# Mutational analysis of a nanobody against a GP-PDE domain-containing protein

Target, GP-PDE domain-containing protein: MTERIRHPYLDHPGPIAFAHRGGTANGLENTARQFRRAVEAGYRYIETDVHTTRDGRLVAFHDATLDRVTDGTGRIADLPWRDVARARVAGEEPVPLFEELLETFPEVRWNVDVKAEAALLPFLDLVGRTGSWDRICLGSFSEARVVRAQRLAGPRLATSYGTRGC

Starting nanobody, numbered sequentially: QVQLQESGGGLVQPGGSLRLSCAASGFTSGIQVMYWVRQAPGEGREWVSVIFPSSGSTYYADSVKGRFTIARDNVKNTLYLLMDSLKSDDTAVYYCAAIEVDVSLDILKEHWGQGTQVTVSS

All structures and binding changes are computational predictions, not measurements.

## Round 1

Ile99→Val + Ser104→Ala + Lys109→Thr ranks lower than the starting design, which remains the template. In the template's CDR3, Ile99 lies against target Leu121 and Ser104 makes a backbone hydrogen bond to target Arg75, while Lys109 has no stable partner. The variant cannot be placed reliably, leaving the cause unresolved.

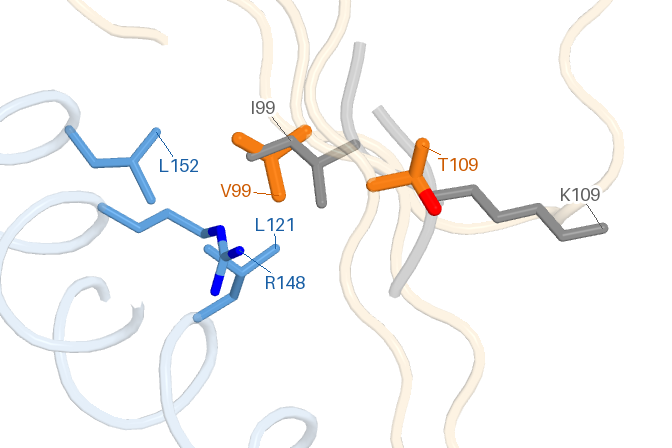
Ile99→Val and Lys109→Thr with target Leu121, Arg148 and Leu152 (old side chains gray, new orange, target blue). The close-ups each come from a single predicted structure, whose polar contacts are dashed; the discussion ignores those that don't recur across predictions.

## Round 2

Predicted affinity is lower for Tyr59→Gly + Val103→Ile + Leu108→Asp. Glycine removes the CDR2 ring resting on target Trp133 and Arg156, and isoleucine adds bulk beside target Ala77 and Ala118. Aspartate replaces a leucine contacting target Glu117 and Arg148, and might be repelled by the glutamate. No dependable bound structure emerges.

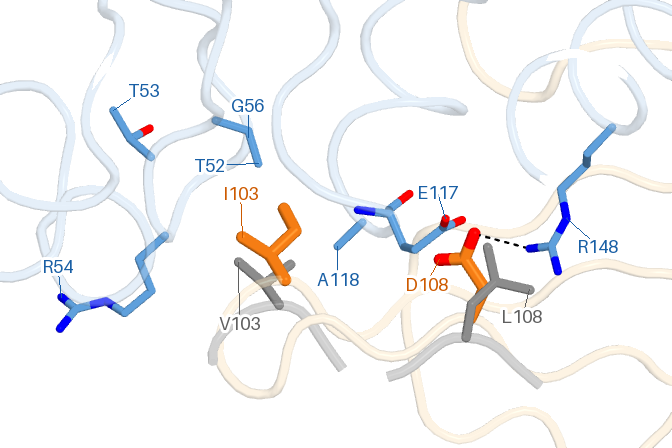
Val103→Ile and Leu108→Asp with target Glu117, Ala118 and Arg148.

## Round 3

Val50→Phe + Ser55→Glu + Val103→Tyr is expected to be a much weaker binder. Ser55 in CDR2 hydrogen-bonds to target Asp125, so glutamate could bring like charges together. The aromatic rings may crowd target Leu152, beside binder position 50, and target Ala77 and Ala118, beside 103. The variant's placement is uncertain.

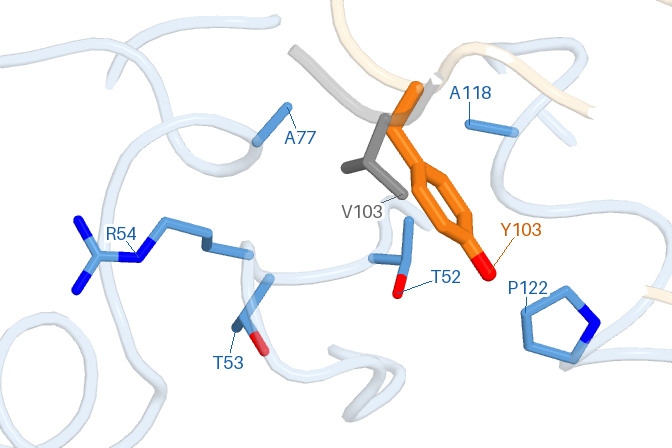
Val103→Tyr with target Ala77, Ala118 and Pro122.

## Round 4

Ser104→Ala + Ile107→Thr + Leu108→Ala ranks higher and becomes the template. In CDR3, Ala104 gives up the hydrogen bond to target Arg75, Thr107 grazes target Glu117, and Ala108 keeps its Glu117 contact but, in this model, leaves target Arg148. Framework Trp47 gains a hydrogen bond to the backbone of target Arg151, so the benefit may reflect a wider resettling of the interface.

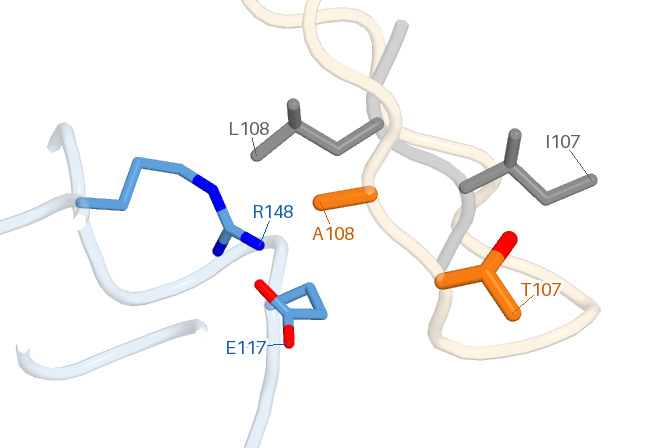
Leu108→Ala and Ile107→Thr with target Glu117 and Arg148.

## Round 5

Ile99→Val + Glu110→Asp is predicted to stabilize the complex, and both mutations are carried forward. Val99 still meets target Arg148 and Leu152. Asp110 retains the salt bridge to target Arg148, though not to Arg151, and binder Val101 gains contact with target Leu121. Shorter side chains of unchanged chemistry may let CDR3 sit better against the target helices.

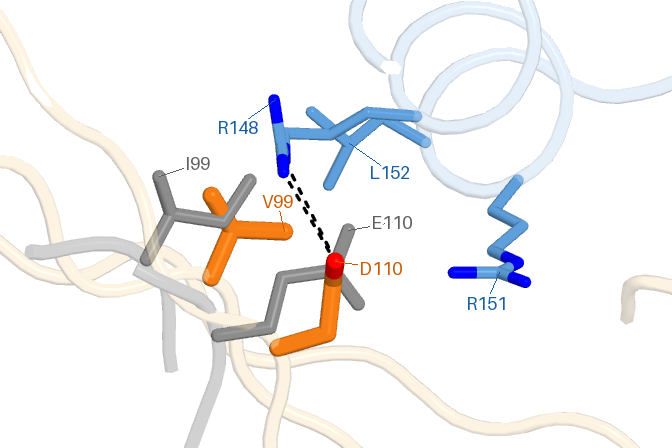
Ile99→Val and Glu110→Asp with target Arg148, Arg151 and Leu152.

## Round 6

Phe52→Lys + Ser57→Glu + Tyr59→Asp ranks far lower. In the template, Phe52 covers target Leu121, Leu124 and Asp125, Ser57 hydrogen-bonds to Asp125, and Tyr59 bonds to the backbone of target Arg129. The variant has no reliable binding mode, plausibly because it brings charge to the leucines and acids near Asp125.

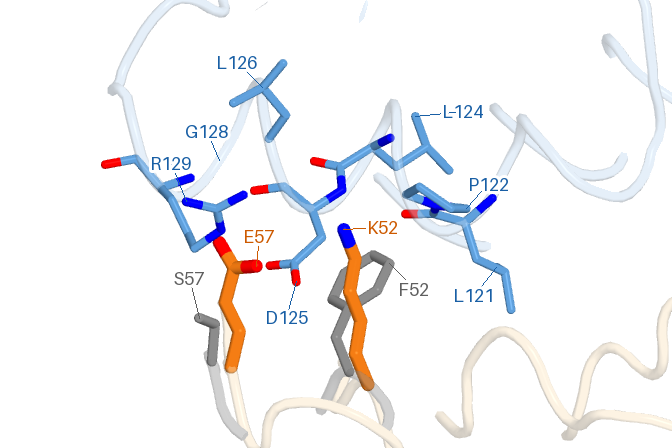
Phe52→Lys and Ser57→Glu, overlaid on the template's pose, with target Leu121, Leu124 and Asp125.

## Round 7

With Ile31→Ala + Tyr35→His + Ala108→Thr, predicted affinity is much lower. In the template's CDR1, Ile31 only brushes target Leu121, whereas Tyr35 rests on target Arg151 and Leu152. Histidine may cover that surface poorly, and branched Thr108 may fit badly beside target Glu117 and Arg148. The modelled complex is too uncertain to decide.

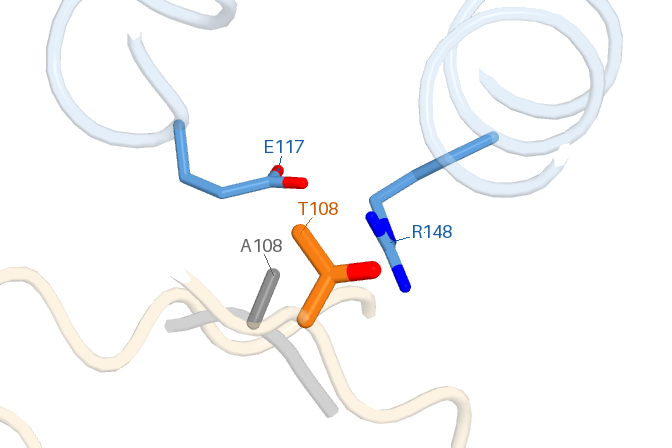
Ala108→Thr, overlaid on the template's pose, with target Glu117 and Arg148.

## Round 8

Val50→Glu + Phe52→Leu + Tyr59→Trp is predicted to destabilize the complex greatly. Leu52 keeps contact with target Asp125 but loses Leu121 and Leu124, and Glu50 sets an acid against target Leu152. Trp59 spreads over target Leu124, Asp125, Gly128 and Trp133, yet this apparently cannot offset the other changes.

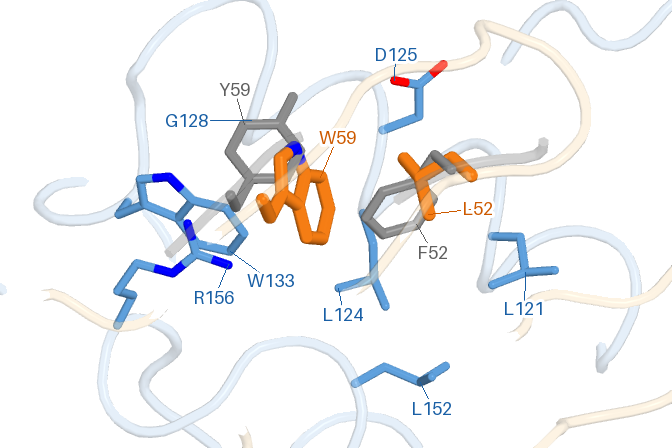
Tyr59→Trp and Phe52→Leu with target Leu121, Leu124, Asp125 and Trp133.

## Round 9

A much weaker binder is expected from Tyr35→Glu + Val99→Leu + Asp106→Tyr. The template's Asp106 hydrogen-bonds to the backbone of target Glu117 and Ala118 at the start of a helix, a site well suited to a carboxylate. Tyrosine probably cannot substitute, and the other mutations alter side chains touching target Leu152. No trustworthy pose results.

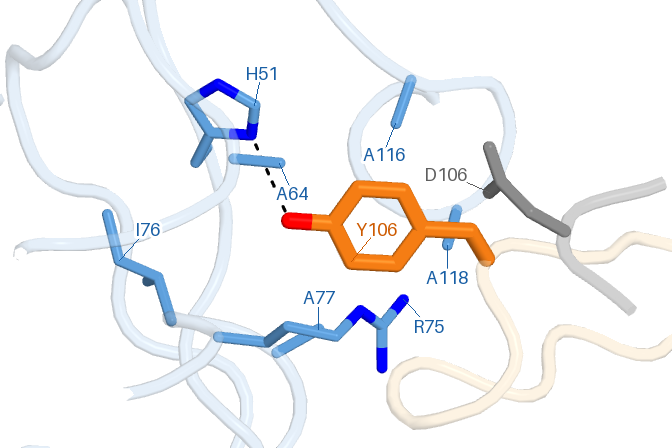
Asp106→Tyr with target Arg75, Ala116 and Ala118.

## Round 10

Val33→Ala + Val99→Ile + Lys109→Thr ranks lower. Ala33 in CDR1 still reaches target Leu121 but no longer Leu152. Ile99 keeps valine's partners, and Thr109, like lysine, has no lasting contact. Binder Val101 also leaves target Leu121, so thinner hydrophobic packing is a plausible cause.

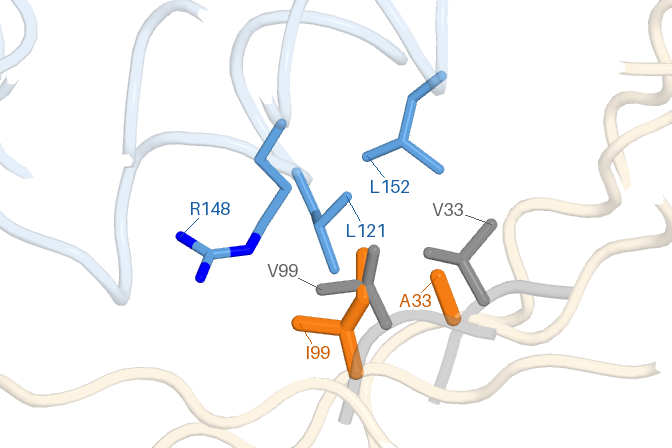
Val99→Ile and Val33→Ala with target Leu121, Arg148 and Leu152.

## Round 11

For Val33→Ala + Thr107→Ile + Ala108→Leu, predicted affinity is far lower. Ala33 again loses target Leu152, and Ile107 has no consistent partner. Leu108 adds contact with target Leu120, while binder Val99 shifts from target Arg148 to Leu121. Undoing part of round 4 may compound the loss at position 33.

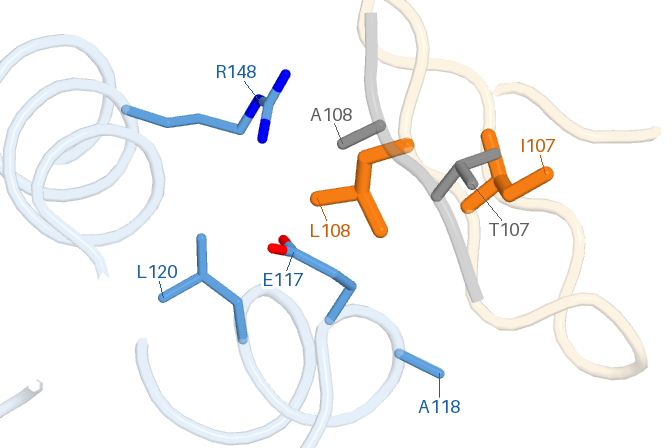
Ala108→Leu and Thr107→Ile with target Glu117, Leu120 and Arg148.

## Round 12

Phe52→Ile + Tyr59→Pro + Val99→Gly ranks far lower. The mutations strip the CDR2 rings from the target helix spanning Leu121 to Arg129 and delete a CDR3 side chain facing target Arg148 and Leu152. Proline and glycine may also disturb the binder's backbone, and the variant finds no convincing orientation.

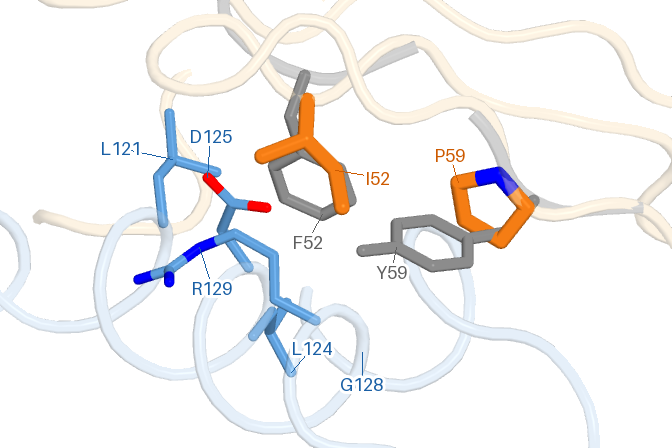
Phe52→Ile and Tyr59→Pro, overlaid on the template's pose, with target Leu121, Leu124 and Arg129.

## Round 13

Tyr35→Met + Val50→Glu + Tyr59→Phe leaves predicted affinity about unchanged, and the template stays. Glu50 forms a salt bridge with target Arg156, so this acid, also present in round 8, can be accommodated. Losses may balance that gain: Met35 touches target Leu152 but not Arg151, and Phe59 lacks tyrosine's hydrogen bond to target Arg129.

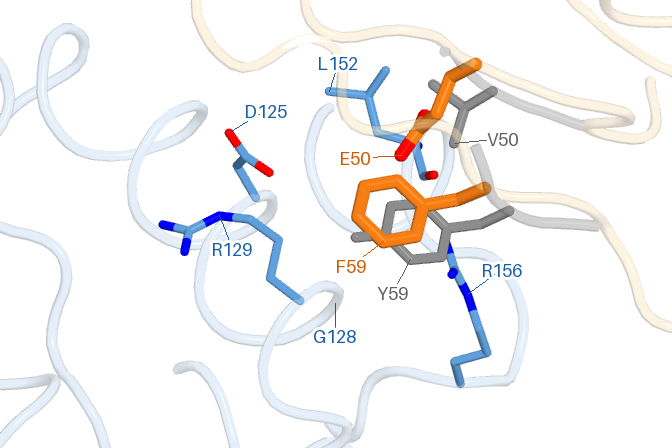
Tyr59→Phe and Val50→Glu with target Gly128, Arg129, Leu152 and Arg156.

## Round 14

Ser57→Thr + Val99→Asp + Val103→Gly is predicted to destabilize the complex severely. Thr57 loses the hydrogen bond to target Asp125, and Gly103 releases target Ala118. Asp99 gains a salt bridge to target Arg148, but burying a charge beside target Leu152 may cost more than the pairing returns.

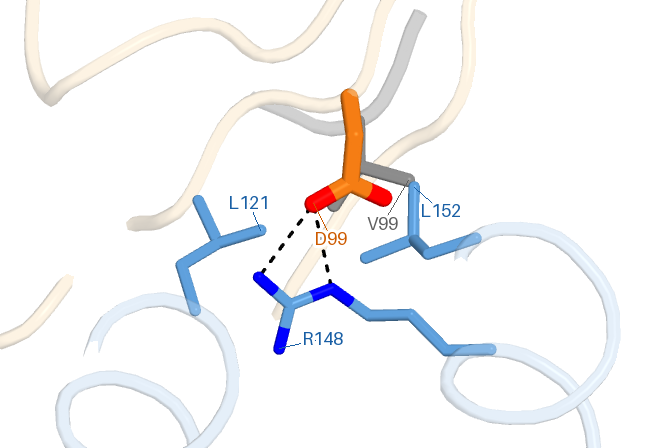
Val99→Asp with target Leu121, Arg148 and Leu152.

## Round 15

Val99→Tyr + Asp106→Phe + Asp110→Trp is expected to be a far weaker binder. CDR3 loses the carboxylates that bond to the backbone of target Glu117 and Ala118 and pair with target Arg148. The large rings may also overfill the site, although the bound geometry is undetermined.

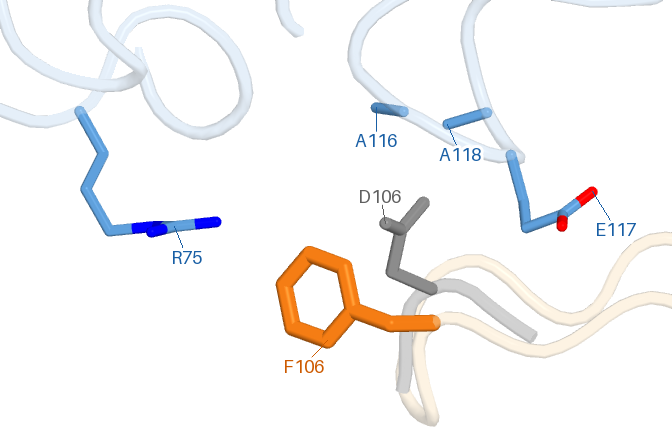
Asp106→Phe, overlaid on the template's pose, with target Ala116, Glu117 and Ala118.

## Round 16

Predicted affinity is much lower with Phe52→Ile + Tyr59→Arg + Val99→Lys. The ring over target Leu121 and Leu124 disappears, while Arg59 and Lys99 would bring positive charge near target Arg129 and Arg148, respectively. Lost packing and repulsion are both plausible, but no reliable structure separates them.

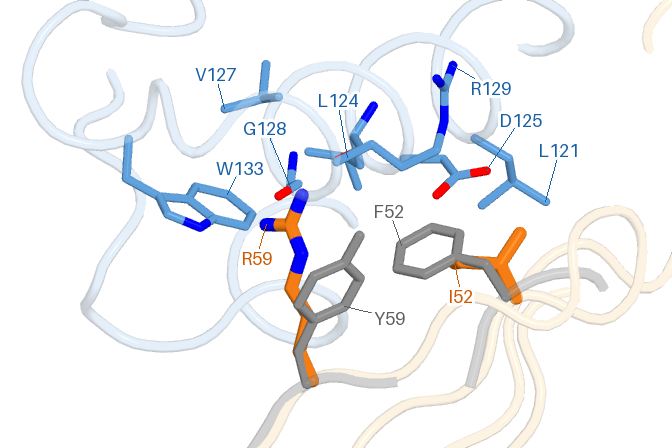
Tyr59→Arg and Phe52→Ile, overlaid on the template's pose, with target Leu124, Asp125 and Arg129.

## Round 17

Tyr35→Phe + Phe52→Tyr + Ser55→Met ranks about level with the template and is not adopted. Both rings keep their partners, and Tyr52 adds a hydrogen bond to the backbone of target Leu152. Binder Trp47 loses its own bond there and Met55 gives up target Asp125, so the effects may cancel.

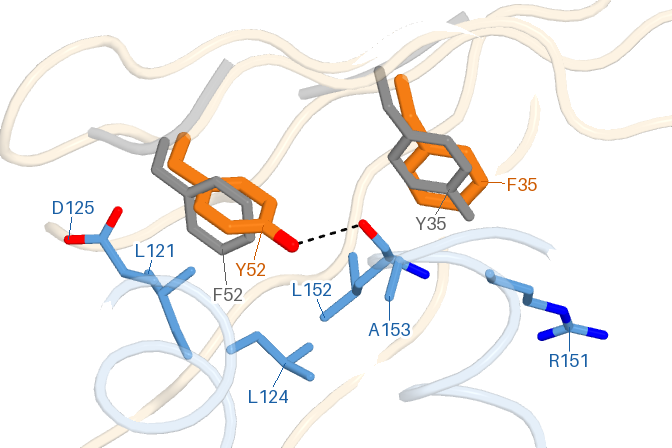
Phe52→Tyr and Tyr35→Phe with target Leu121, Leu124, Arg151 and Leu152.

## Round 18

Tyr35→Phe + Ser54→Ala + Tyr59→Leu is expected to be a stronger binder and becomes the template. Phe35 preserves packing against target Arg151 and Leu152, and position 54, previously unengaged, gains a backbone hydrogen bond to target Asp125. Leu59 trades target Gly128 and Arg129 for Trp133, Ala153 and Arg156, while binder Phe52 also reaches Trp133. A broader hydrophobic cluster may explain the gain, though no mutation is tested alone.

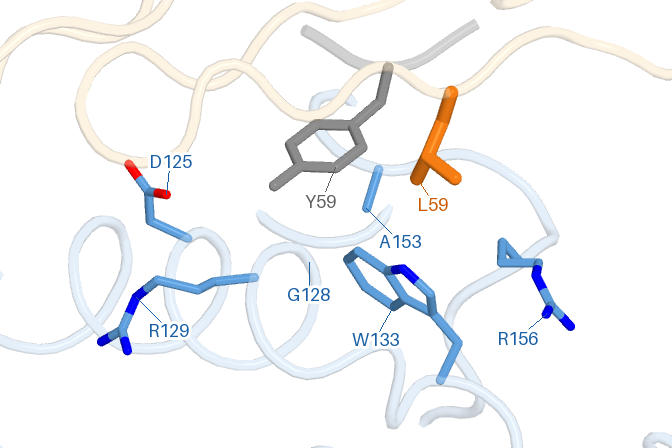
Tyr59→Leu with target Gly128, Arg129, Trp133, Ala153 and Arg156.

## Final design and target preferences

The best design comes from round 18 and ranks far higher than the start. It carries Tyr35→Phe + Ser54→Ala + Tyr59→Leu + Ile99→Val + Ser104→Ala + Ile107→Thr + Leu108→Ala + Glu110→Asp.

Final sequence: QVQLQESGGGLVQPGGSLRLSCAASGFTSGIQVMFWVRQAPGEGREWVSVIFPASGSTLYADSVKGRFTIARDNVKNTLYLLMDSLKSDDTAVYYCAAVEVDVALDTAKDHWGQGTQVTVSS

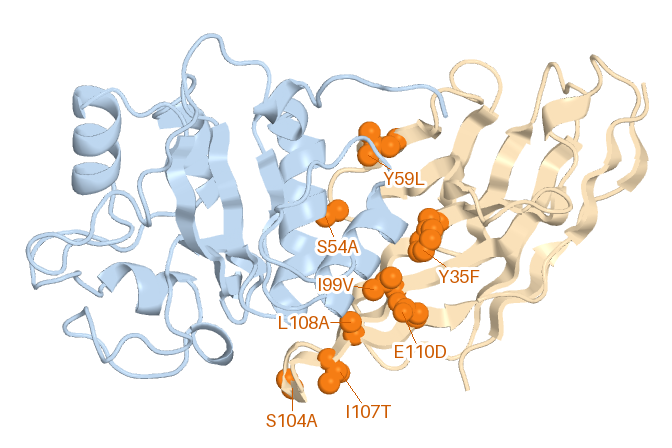
The final complex, with the target pale blue, the binder pale orange and mutated side chains as orange spheres.

The predictions favor hydrophobic coverage of target Leu121, Leu124, Trp133 and Leu152. The binder supplies this through valines at 33, 99 and 101, aromatic rings at 35, 47 and 52, and leucine at 59. Around that core, they favor binder Asp106 against the backbone of target Glu117 and Ala118, and binder Asp110 beside target Arg148 and Arg151. Small residues suit binder positions 54 and 55, near target Asp125, and 108, near target Glu117.

Because mutations come in groups, individual penalties are inferred. The predictions argue against charging or removing the ring at binder position 52, shrinking Val33, placing charge, bulk or glycine at 99, and replacing the aspartates at 106 and 110 with aromatic rings.